Mutating an antibody Fv against a bacterial SWIM zinc finger protein

The surface covered by this antibody, on a bacterial SWIM zinc finger family protein, combines hydrophobic side chains from helices with an adjoining loop and several charged residues. All structures and outcomes described here were predicted by models, and none was checked by experiment.

Target sequence: MDLMTFIGKSSEANIGKAIREFSFRPPRVEIVEERENLVKAYVSTSEGGNFAVMLSEDTASCGCRDNFQKGEICKHILVLVFHLIKERNP

Starting antibody: VH: QVQLVESGGGVVQPGRSLRLSCAASGFTVSKNVMHWVRQAPGKGLEWVALIFFTEGLRYYSDSVKGRFTISRDNSKNTLYLQLKSLRPDDTAVYYCVGPDFGPNGNLEDHWGQGTLVTVSS VL: DIQMTQSPSSLSASIGDRVTITCRASRHIGKFLNWYQHKPGRAPKLLIYETSRLQAGVPSRFSGSGSGTDFTFTISSLQPEDFATYYCQQFQEHAPAFGGGTKVDIK

The two are predicted to dock like this:
Amino acid sequence: MDLMTFIGKSSEANIGKAIREFSFRPPRVEIVEERENLVKAYVSTSEGGNFAVMLSEDTASCGCRDNFQKGEICKHILVLVFHLIKERNP
Amino acid sequence: QVQLVESGGGVVQPGRSLRLSCAASGFTVSKNVMHWVRQAPGKGLEWVALIFFTEGLRYYSDSVKGRFTISRDNSKNTLYLQLKSLRPDDTAVYYCVGPDFGPNGNLEDHWGQGTLVTVSS
Amino acid sequence: DIQMTQSPSSLSASIGDRVTITCRASRHIGKFLNWYQHKPGRAPKLLIYETSRLQAGVPSRFSGSGSGTDFTFTISSLQPEDFATYYCQQFQEHAPAFGGGTKVDIK
Repeated sequence: MDLMTFIGKSSEANIGKAIREFSFRPPRVEIVEERENLVKAYVSTSEGGNFAVMLSEDTASCGCRDNFQKGEICKHILVLVFHLIKERNP
Repeated sequence: QVQLVESGGGVVQPGRSLRLSCAASGFTVSKNVMHWVRQAPGKGLEWVALIFFTEGLRYYSDSVKGRFTISRDNSKNTLYLQLKSLRPDDTAVYYCVGPDFGPNGNLEDHWGQGTLVTVSS
Repeated sequence: DIQMTQSPSSLSASIGDRVTITCRASRHIGKFLNWYQHKPGRAPKLLIYETSRLQAGVPSRFSGSGSGTDFTFTISSLQPEDFATYYCQQFQEHAPAFGGGTKVDIK
């Protein structure tokens, strides 16, 4: 799974919202399932909520309004993506 | 014990270039958001640039965009700011800043002591 | 872009005074606002993050409140070590900006 693909599909505004989450409190990311081409997690941000997020190869989903109703790569998806990149950085 | 140490400041002529360095210890540059912030003499604080821990995510203030480049070298645990086409109003103390999280998730805001850049004819 | 209007630009106060500083954002920034203390010859020090959250080791006489566009920083009883310049900083966007600063001097 190429995590950079999700970033490339994202708006600059949503990237910025996700970046700021790593500047205050660590975002809460609870990994439920992680396989080579699948990640399922619950994500909480500074604005609250606890959203189910799924990454599957080149697709992503989240239960928030921005993804569920608008089809965006929302800040919650990006928080999961950035969390995985941070954990995998040397 | 987190320590950020800036270096590379000095006196330079307008139009010249300079590279600032920020060496980190007790703190991993590749895993954190890193910033440069400057303060001109007698002026307030001005955010300059940030680099995220994800490859390719870098952002600049309008005052330096196109002239300055933020970068890092993960093998040296060092942040850089390349300053090109320097102007007298780039004269400032430049601070390296690395927000991080302690074991309890508390924000830890780490600042260097700064390095002075003076641009004068 | 988001402009931060900080007031006053300076004030004089006596030890024991209540000091109040305000910041106004040109657009709604939620709660994404920090307060810094800066003394000459030292690096700026984060006091309050996310509007009202006190940084570890910062005395309880410092507080912050507000949301959206209007924010307030208060020192409940000014101490000798509190004479400094104070800055608000927004970070609603990935390109943060500081307010112009408030210098707190001895009366």

Antibody residues are marked HC (heavy chain) or LC (light chain) and numbered sequentially along each chain; unmarked residues belong to the target. At the start, HC CDR-H2 covered the helical patch of M4, I15, I19, F22 and F82, while CDR-H1 reached K86 and N89. CDR-H3 and the LC surrounded loop residue F24, and the LC also met R20 and R25.

1. LC F32M, in CDR-L1, ranked level with the starting design, which remained the running best. Methionine kept the phenylalanine's contact with R20 and reached S46, while LC Y49 lost touch with F24. A flexible nonpolar chain apparently served about as well as the ring.

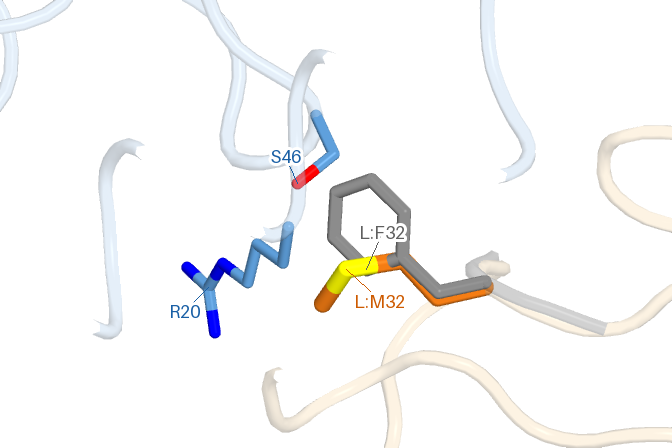
LC F32M near R20 and S46, with the old binder laid onto the new pose; in the close-ups the old side chain is gray, the new one orange and target residues blue. Each close-up shows one of several predicted models, with close polar atoms joined by dashes; a bond that most other predictions lack is treated as absent in the text.

2. LC F91Y, in CDR-L3, ranked higher and became the running best. The ring lay against R20 and F24 as before, and the new hydroxyl had no evident target partner. Elsewhere, HC Y59 gained a hydrogen bond to E12 and HC P99 met S23, so the benefit may have come from a small adjustment of the whole interface.

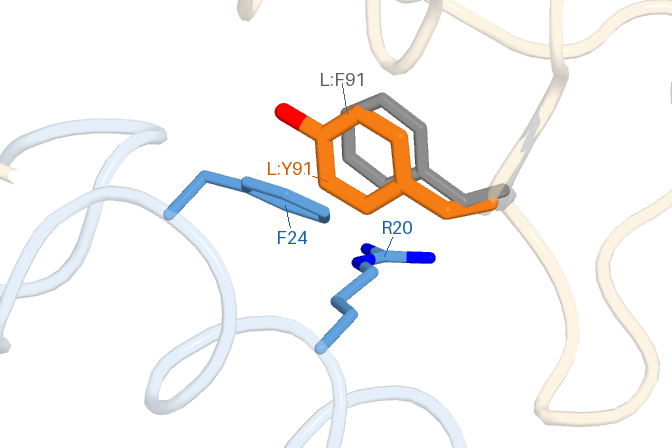
LC F91Y beside R20 and F24.

3. HC T54V/LC F32Y was expected to be a stronger binder, and both mutations were carried forward. In CDR-H2, valine replaced threonine's hydroxyl with a methyl group, keeping M4 and F82 and adding I85, a sensible match for nonpolar surroundings. The LC tyrosine stayed against R20 and hydrogen-bonded to S46 and E47, where phenylalanine had only touched E47. LC K31 also reached S46, although the HC P99 contact with S23 and a hydrogen bond from LC Q92 to R20 were lost. Either mutation, or both, could account for the gain.

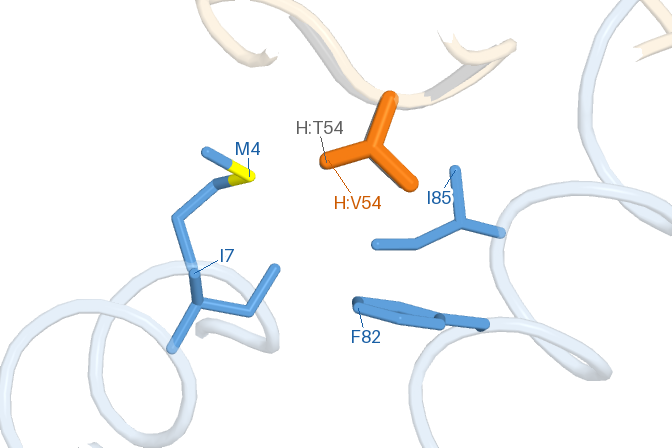
HC T54V among M4, I7, F82 and I85.

4. HC L57I, in CDR-H2, left the ranking essentially unchanged and was not kept. Leucine had touched I15 and F82, whereas isoleucine, which branches closer to the backbone, held only F82. LC Q92 regained its hydrogen bond to R20, perhaps offsetting the loss.

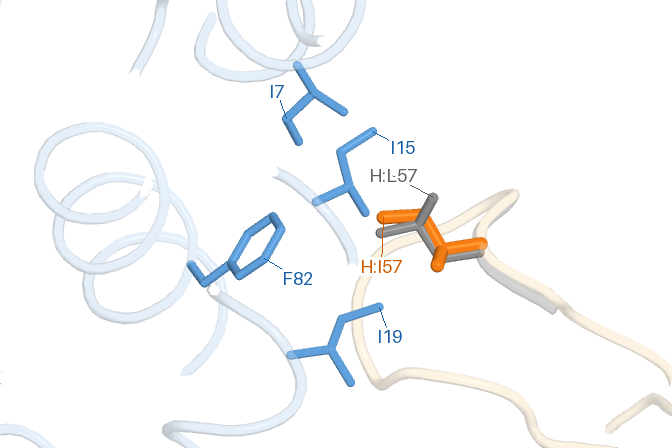
HC L57I near I7, I15, I19 and F82.

5. HC F52Y, also in CDR-H2, ranked far lower than the running best. The ring still sat among I19, F22 and F82, but HC L57 lost F82, HC K31 no longer lay against K86, and the HC Y59 bond to E12 disappeared. The likely problem was a hydroxyl pushed into a snug hydrophobic site, giving up water without finding a partner.

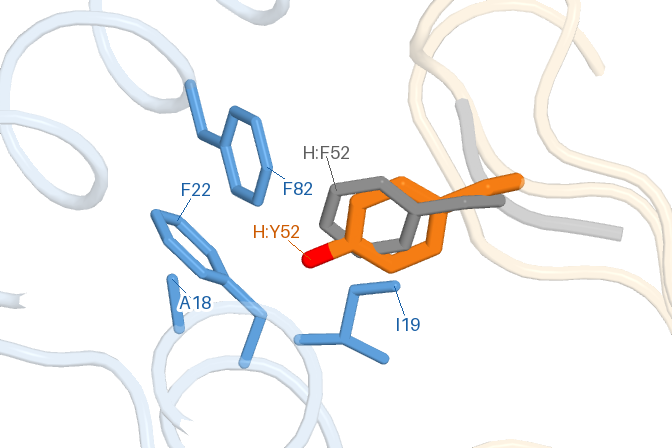
HC F52Y with A18, I19, F22 and F82.

6. With HC K31Q, in CDR-H1, the ranking hardly moved, and lysine stayed. Glutamine preserved the hydrogen bonds to K86 and N89 and leaned on P90 instead of N89. HC S30 and HC F53 lost their hydrogen bonds to the target's tail, while LC Q92 bonded to R20 and LC H94 touched E12. The positive charge seemed dispensable.

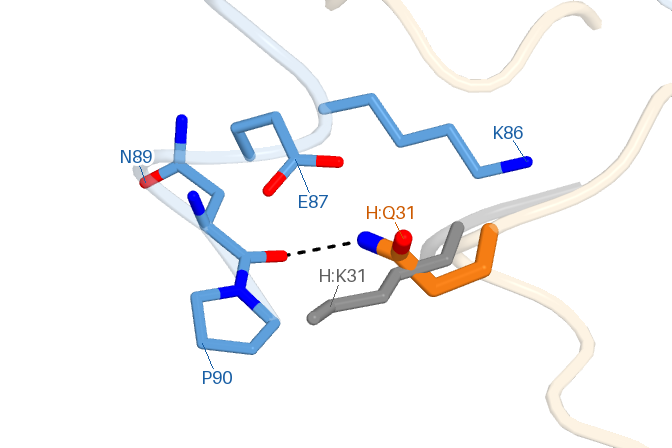
HC K31Q near K86, E87, N89 and P90.

7. HC V33P, in CDR-H1, ranked higher and joined the running best. Valine had only grazed F22 and S23, and proline only grazed F22; the HC Y59 bond to E12 and the HC K31 side-chain contact with K86 were lost. These contacts do not explain the gain. Proline restricts the backbone, so it may have steadied the loop in a useful shape.

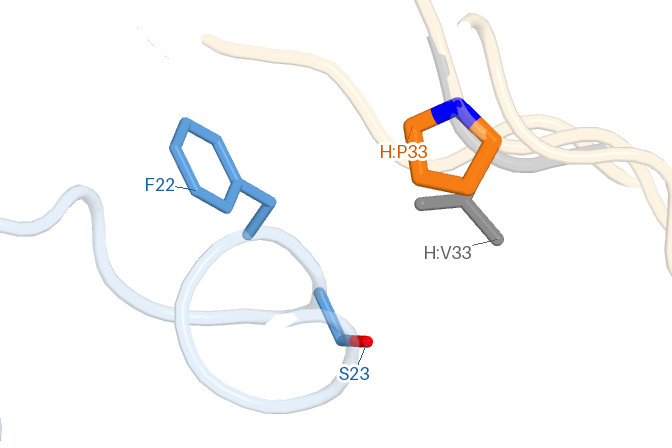
HC V33P beside F22 and S23.

8. HC S30E, in CDR-H1, was expected to be a weaker binder and was dropped. Serine had hydrogen-bonded to N89 through its backbone and to the backbone of P90. Glutamate merely rested against N89, and HC F53 lost its own bond to that residue. The longer, charged side chain probably fitted this close polar contact poorly.

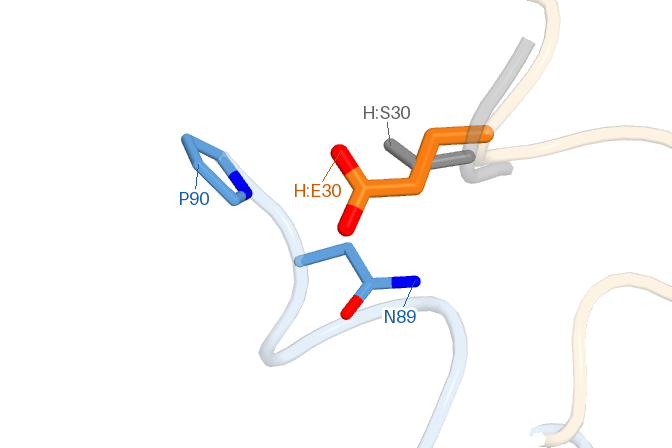
HC S30E next to N89 and P90.

9. HC P33F/LC H94I ranked below the running best. Phenylalanine pressed against S23 where proline had brushed F22, while isoleucine in CDR-L3 kept the histidine's contact with G16. LC K31 came away from S46. Added bulk or the loss of proline's rigidity could have been responsible, but so could the LC mutation.

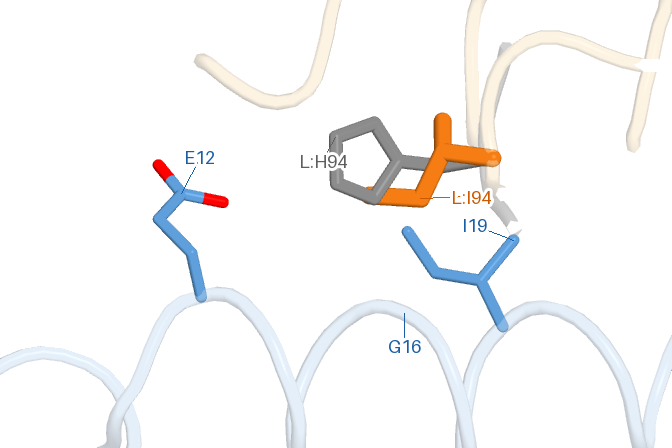
LC H94I near E12, G16 and I19.

10. LC H94P made no real difference to the ranking and was not adopted. Proline lay against G16 just as histidine had, and LC Y91 picked up S23. A contact with glycine, which has no side chain, apparently did not require histidine's polar ring.

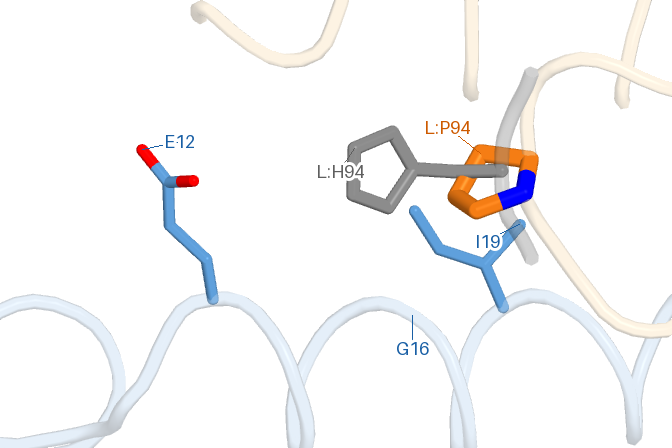
LC H94P near E12, G16 and I19.

11. For HC F52E/HC F53Y, the ranking fell far lower. The two phenylalanines had together covered I19, F22, F82 and K86, but the variant could not be placed reliably on the target, so its contacts are unknown. A charge in the hydrophobic site is a plausible cause, consistent with HC F52Y, although the effect of HC F53Y was not isolated.

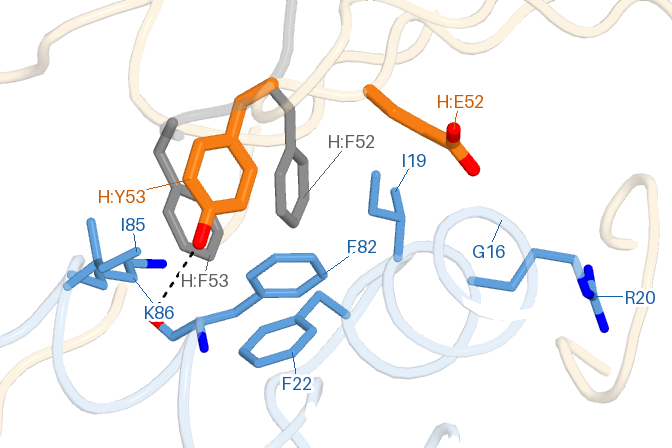
HC F52E/HC F53Y with target residues including I19, F22, F82 and K86.

12. HC D109E, in CDR-H3, ranked on a par with the running best, which stood. Aspartate had made no lasting contact with the target, and the longer glutamate only skimmed F24. Keeping the charge at this peripheral position seemed to change little.

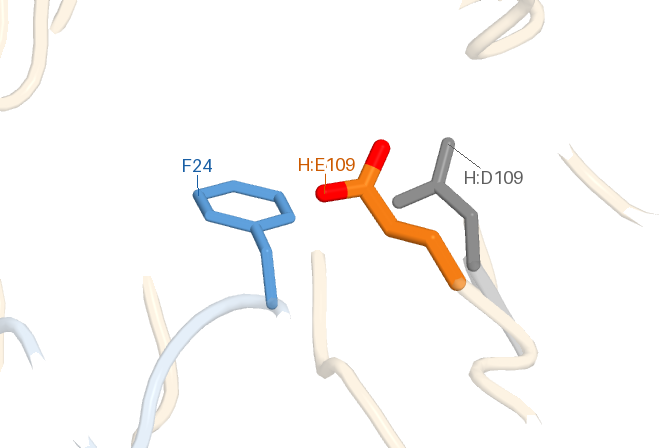
HC D109E near F24.

13. LC N34D, in CDR-L1, was expected to be a weaker binder. Aspartate touched F24 as asparagine had, but LC K31 moved away from S46 and R25, and LC R53 lost its packing against R25. The two side chains are nearly the same shape, which suggests that a negative charge was unwelcome beside the F24 ring.

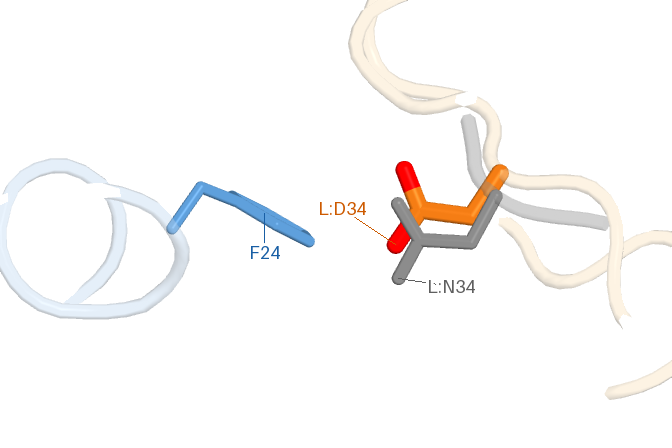
LC N34D beside F24.

14. LC Q92D, in CDR-L3, ranked neither higher nor lower, so glutamine was retained. Its backbone and side-chain hydrogen bonds to R20 gave way to a salt bridge. The exchange appeared even, perhaps because a charged pair must shed tightly held water to form.

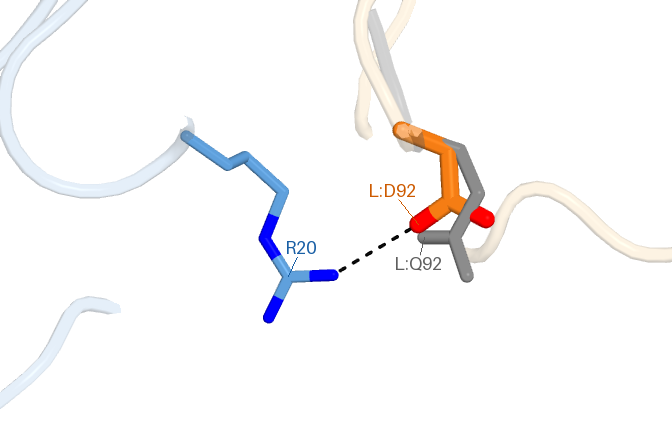
LC Q92D with R20.

15. HC L50F, in CDR-H2, lowered the ranking. Phenylalanine made fuller contact with I19, which leucine had scarcely reached, yet LC K31 lost its hydrogen bond and packing with S46 and moved away from R25. The larger ring may have nudged the antibody out of position, improving a local contact at the expense of distant ones.

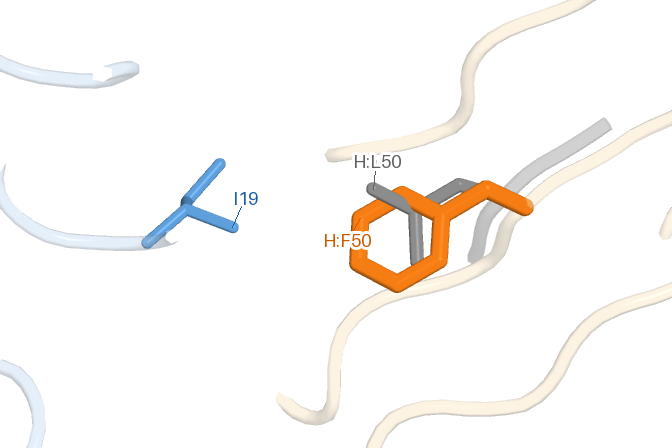
HC L50F beside I19.

16. LC Y32E was expected to be a much weaker binder. Glutamate formed a salt bridge with R20 and touched F24, but the tyrosine's hydrogen bonds to S46 and E47 vanished, as did the LC K31 contacts with S46. Since uncharged methionine had matched phenylalanine here, losing the ring was probably not the whole problem. Placing an acid near E21 and E47 may also have been costly.

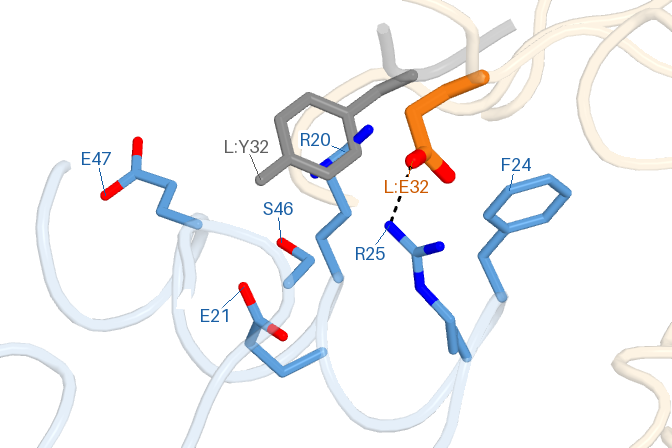
LC Y32E among R20, E21, F24, R25, S46 and E47.

17. HC Y59V, in CDR-H2, ranked far below the running best. Tyrosine had rested against I19, whereas the short valine made no consistent target contact. The tyrosine's bond to E12 had already gone, so the penalty more likely reflected lost cover over the hydrophobic patch.

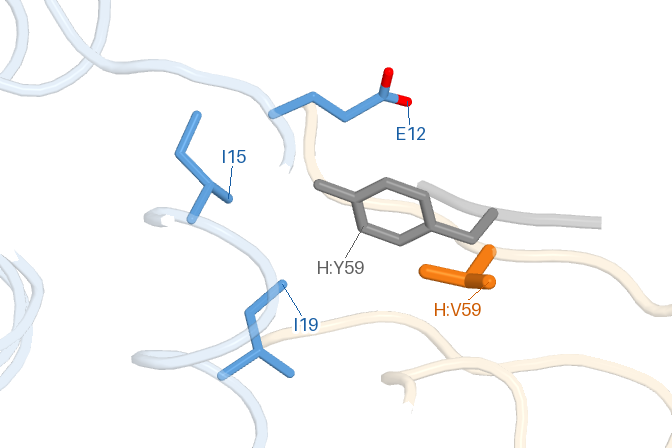
HC Y59V near E12, I15 and I19.

18. HC L107I/LC Q92F ranked lower and was set aside. Isoleucine in CDR-H3 still touched F24. Phenylalanine kept the backbone hydrogen bond to R20 but replaced the side-chain bond with packing. LC Y91 gained S23, while LC K31 again left S46 and R25. The loss cannot be assigned to either mutation alone.

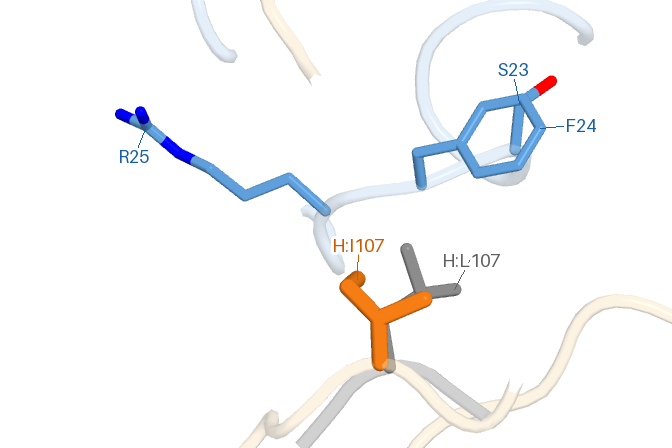
HC L107I near S23, F24 and R25.

The best design overall was variant 7, carrying HC V33P/HC T54V/LC F32Y/LC F91Y. It ranked far higher than the start, and its interface was predicted with confidence.

Final antibody: VH: QVQLVESGGGVVQPGRSLRLSCAASGFTVSKNPMHWVRQAPGKGLEWVALIFFVEGLRYYSDSVKGRFTISRDNSKNTLYLQLKSLRPDDTAVYYCVGPDFGPNGNLEDHWGQGTLVTVSS VL: DIQMTQSPSSLSASIGDRVTITCRASRHIGKYLNWYQHKPGRAPKLLIYETSRLQAGVPSRFSGSGSGTDFTFTISSLQPEDFATYYCQQYQEHAPAFGGGTKVDIK

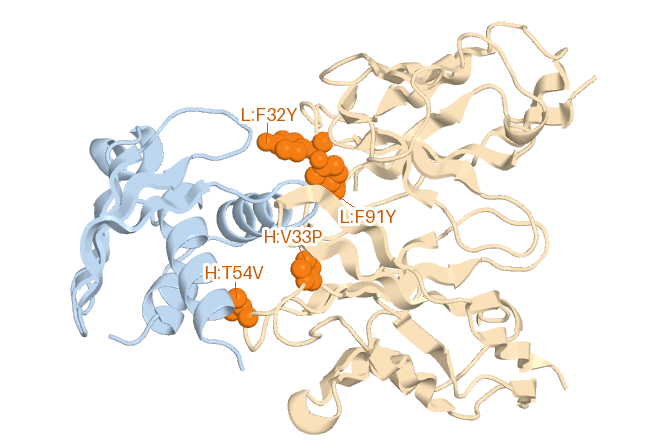
The final complex, with the target pale blue, the binder pale orange and side chains that differ from the start as orange spheres.

For this target, the predictions favor nonpolar cover over the helical patch: phenylalanine at HC 52 against I19, F22 and F82, supported by HC F53, a long aromatic side chain at HC 59, and aliphatic residues at HC 54 and HC 57. Around F24 they favor uncharged neighbors, including HC F101, HC L107, LC N34 and LC Y91. At the polar margins they favor hydrogen bonding, with a small serine at HC 30 for N89 and P90 and tyrosine at LC 32 for S46 and E47, although that tyrosine's gain was shared with HC T54V. Proline is preferred at HC 33, while HC 31, HC 109, LC 92 and LC 94 allow some substitution.

The models argue against a hydroxyl or charge at HC 52, extra bulk at HC 50, a short side chain at HC 59, and acids at HC 30, LC 32 or LC 34. A new salt bridge to R20 brought no predicted advantage in either variant that formed one.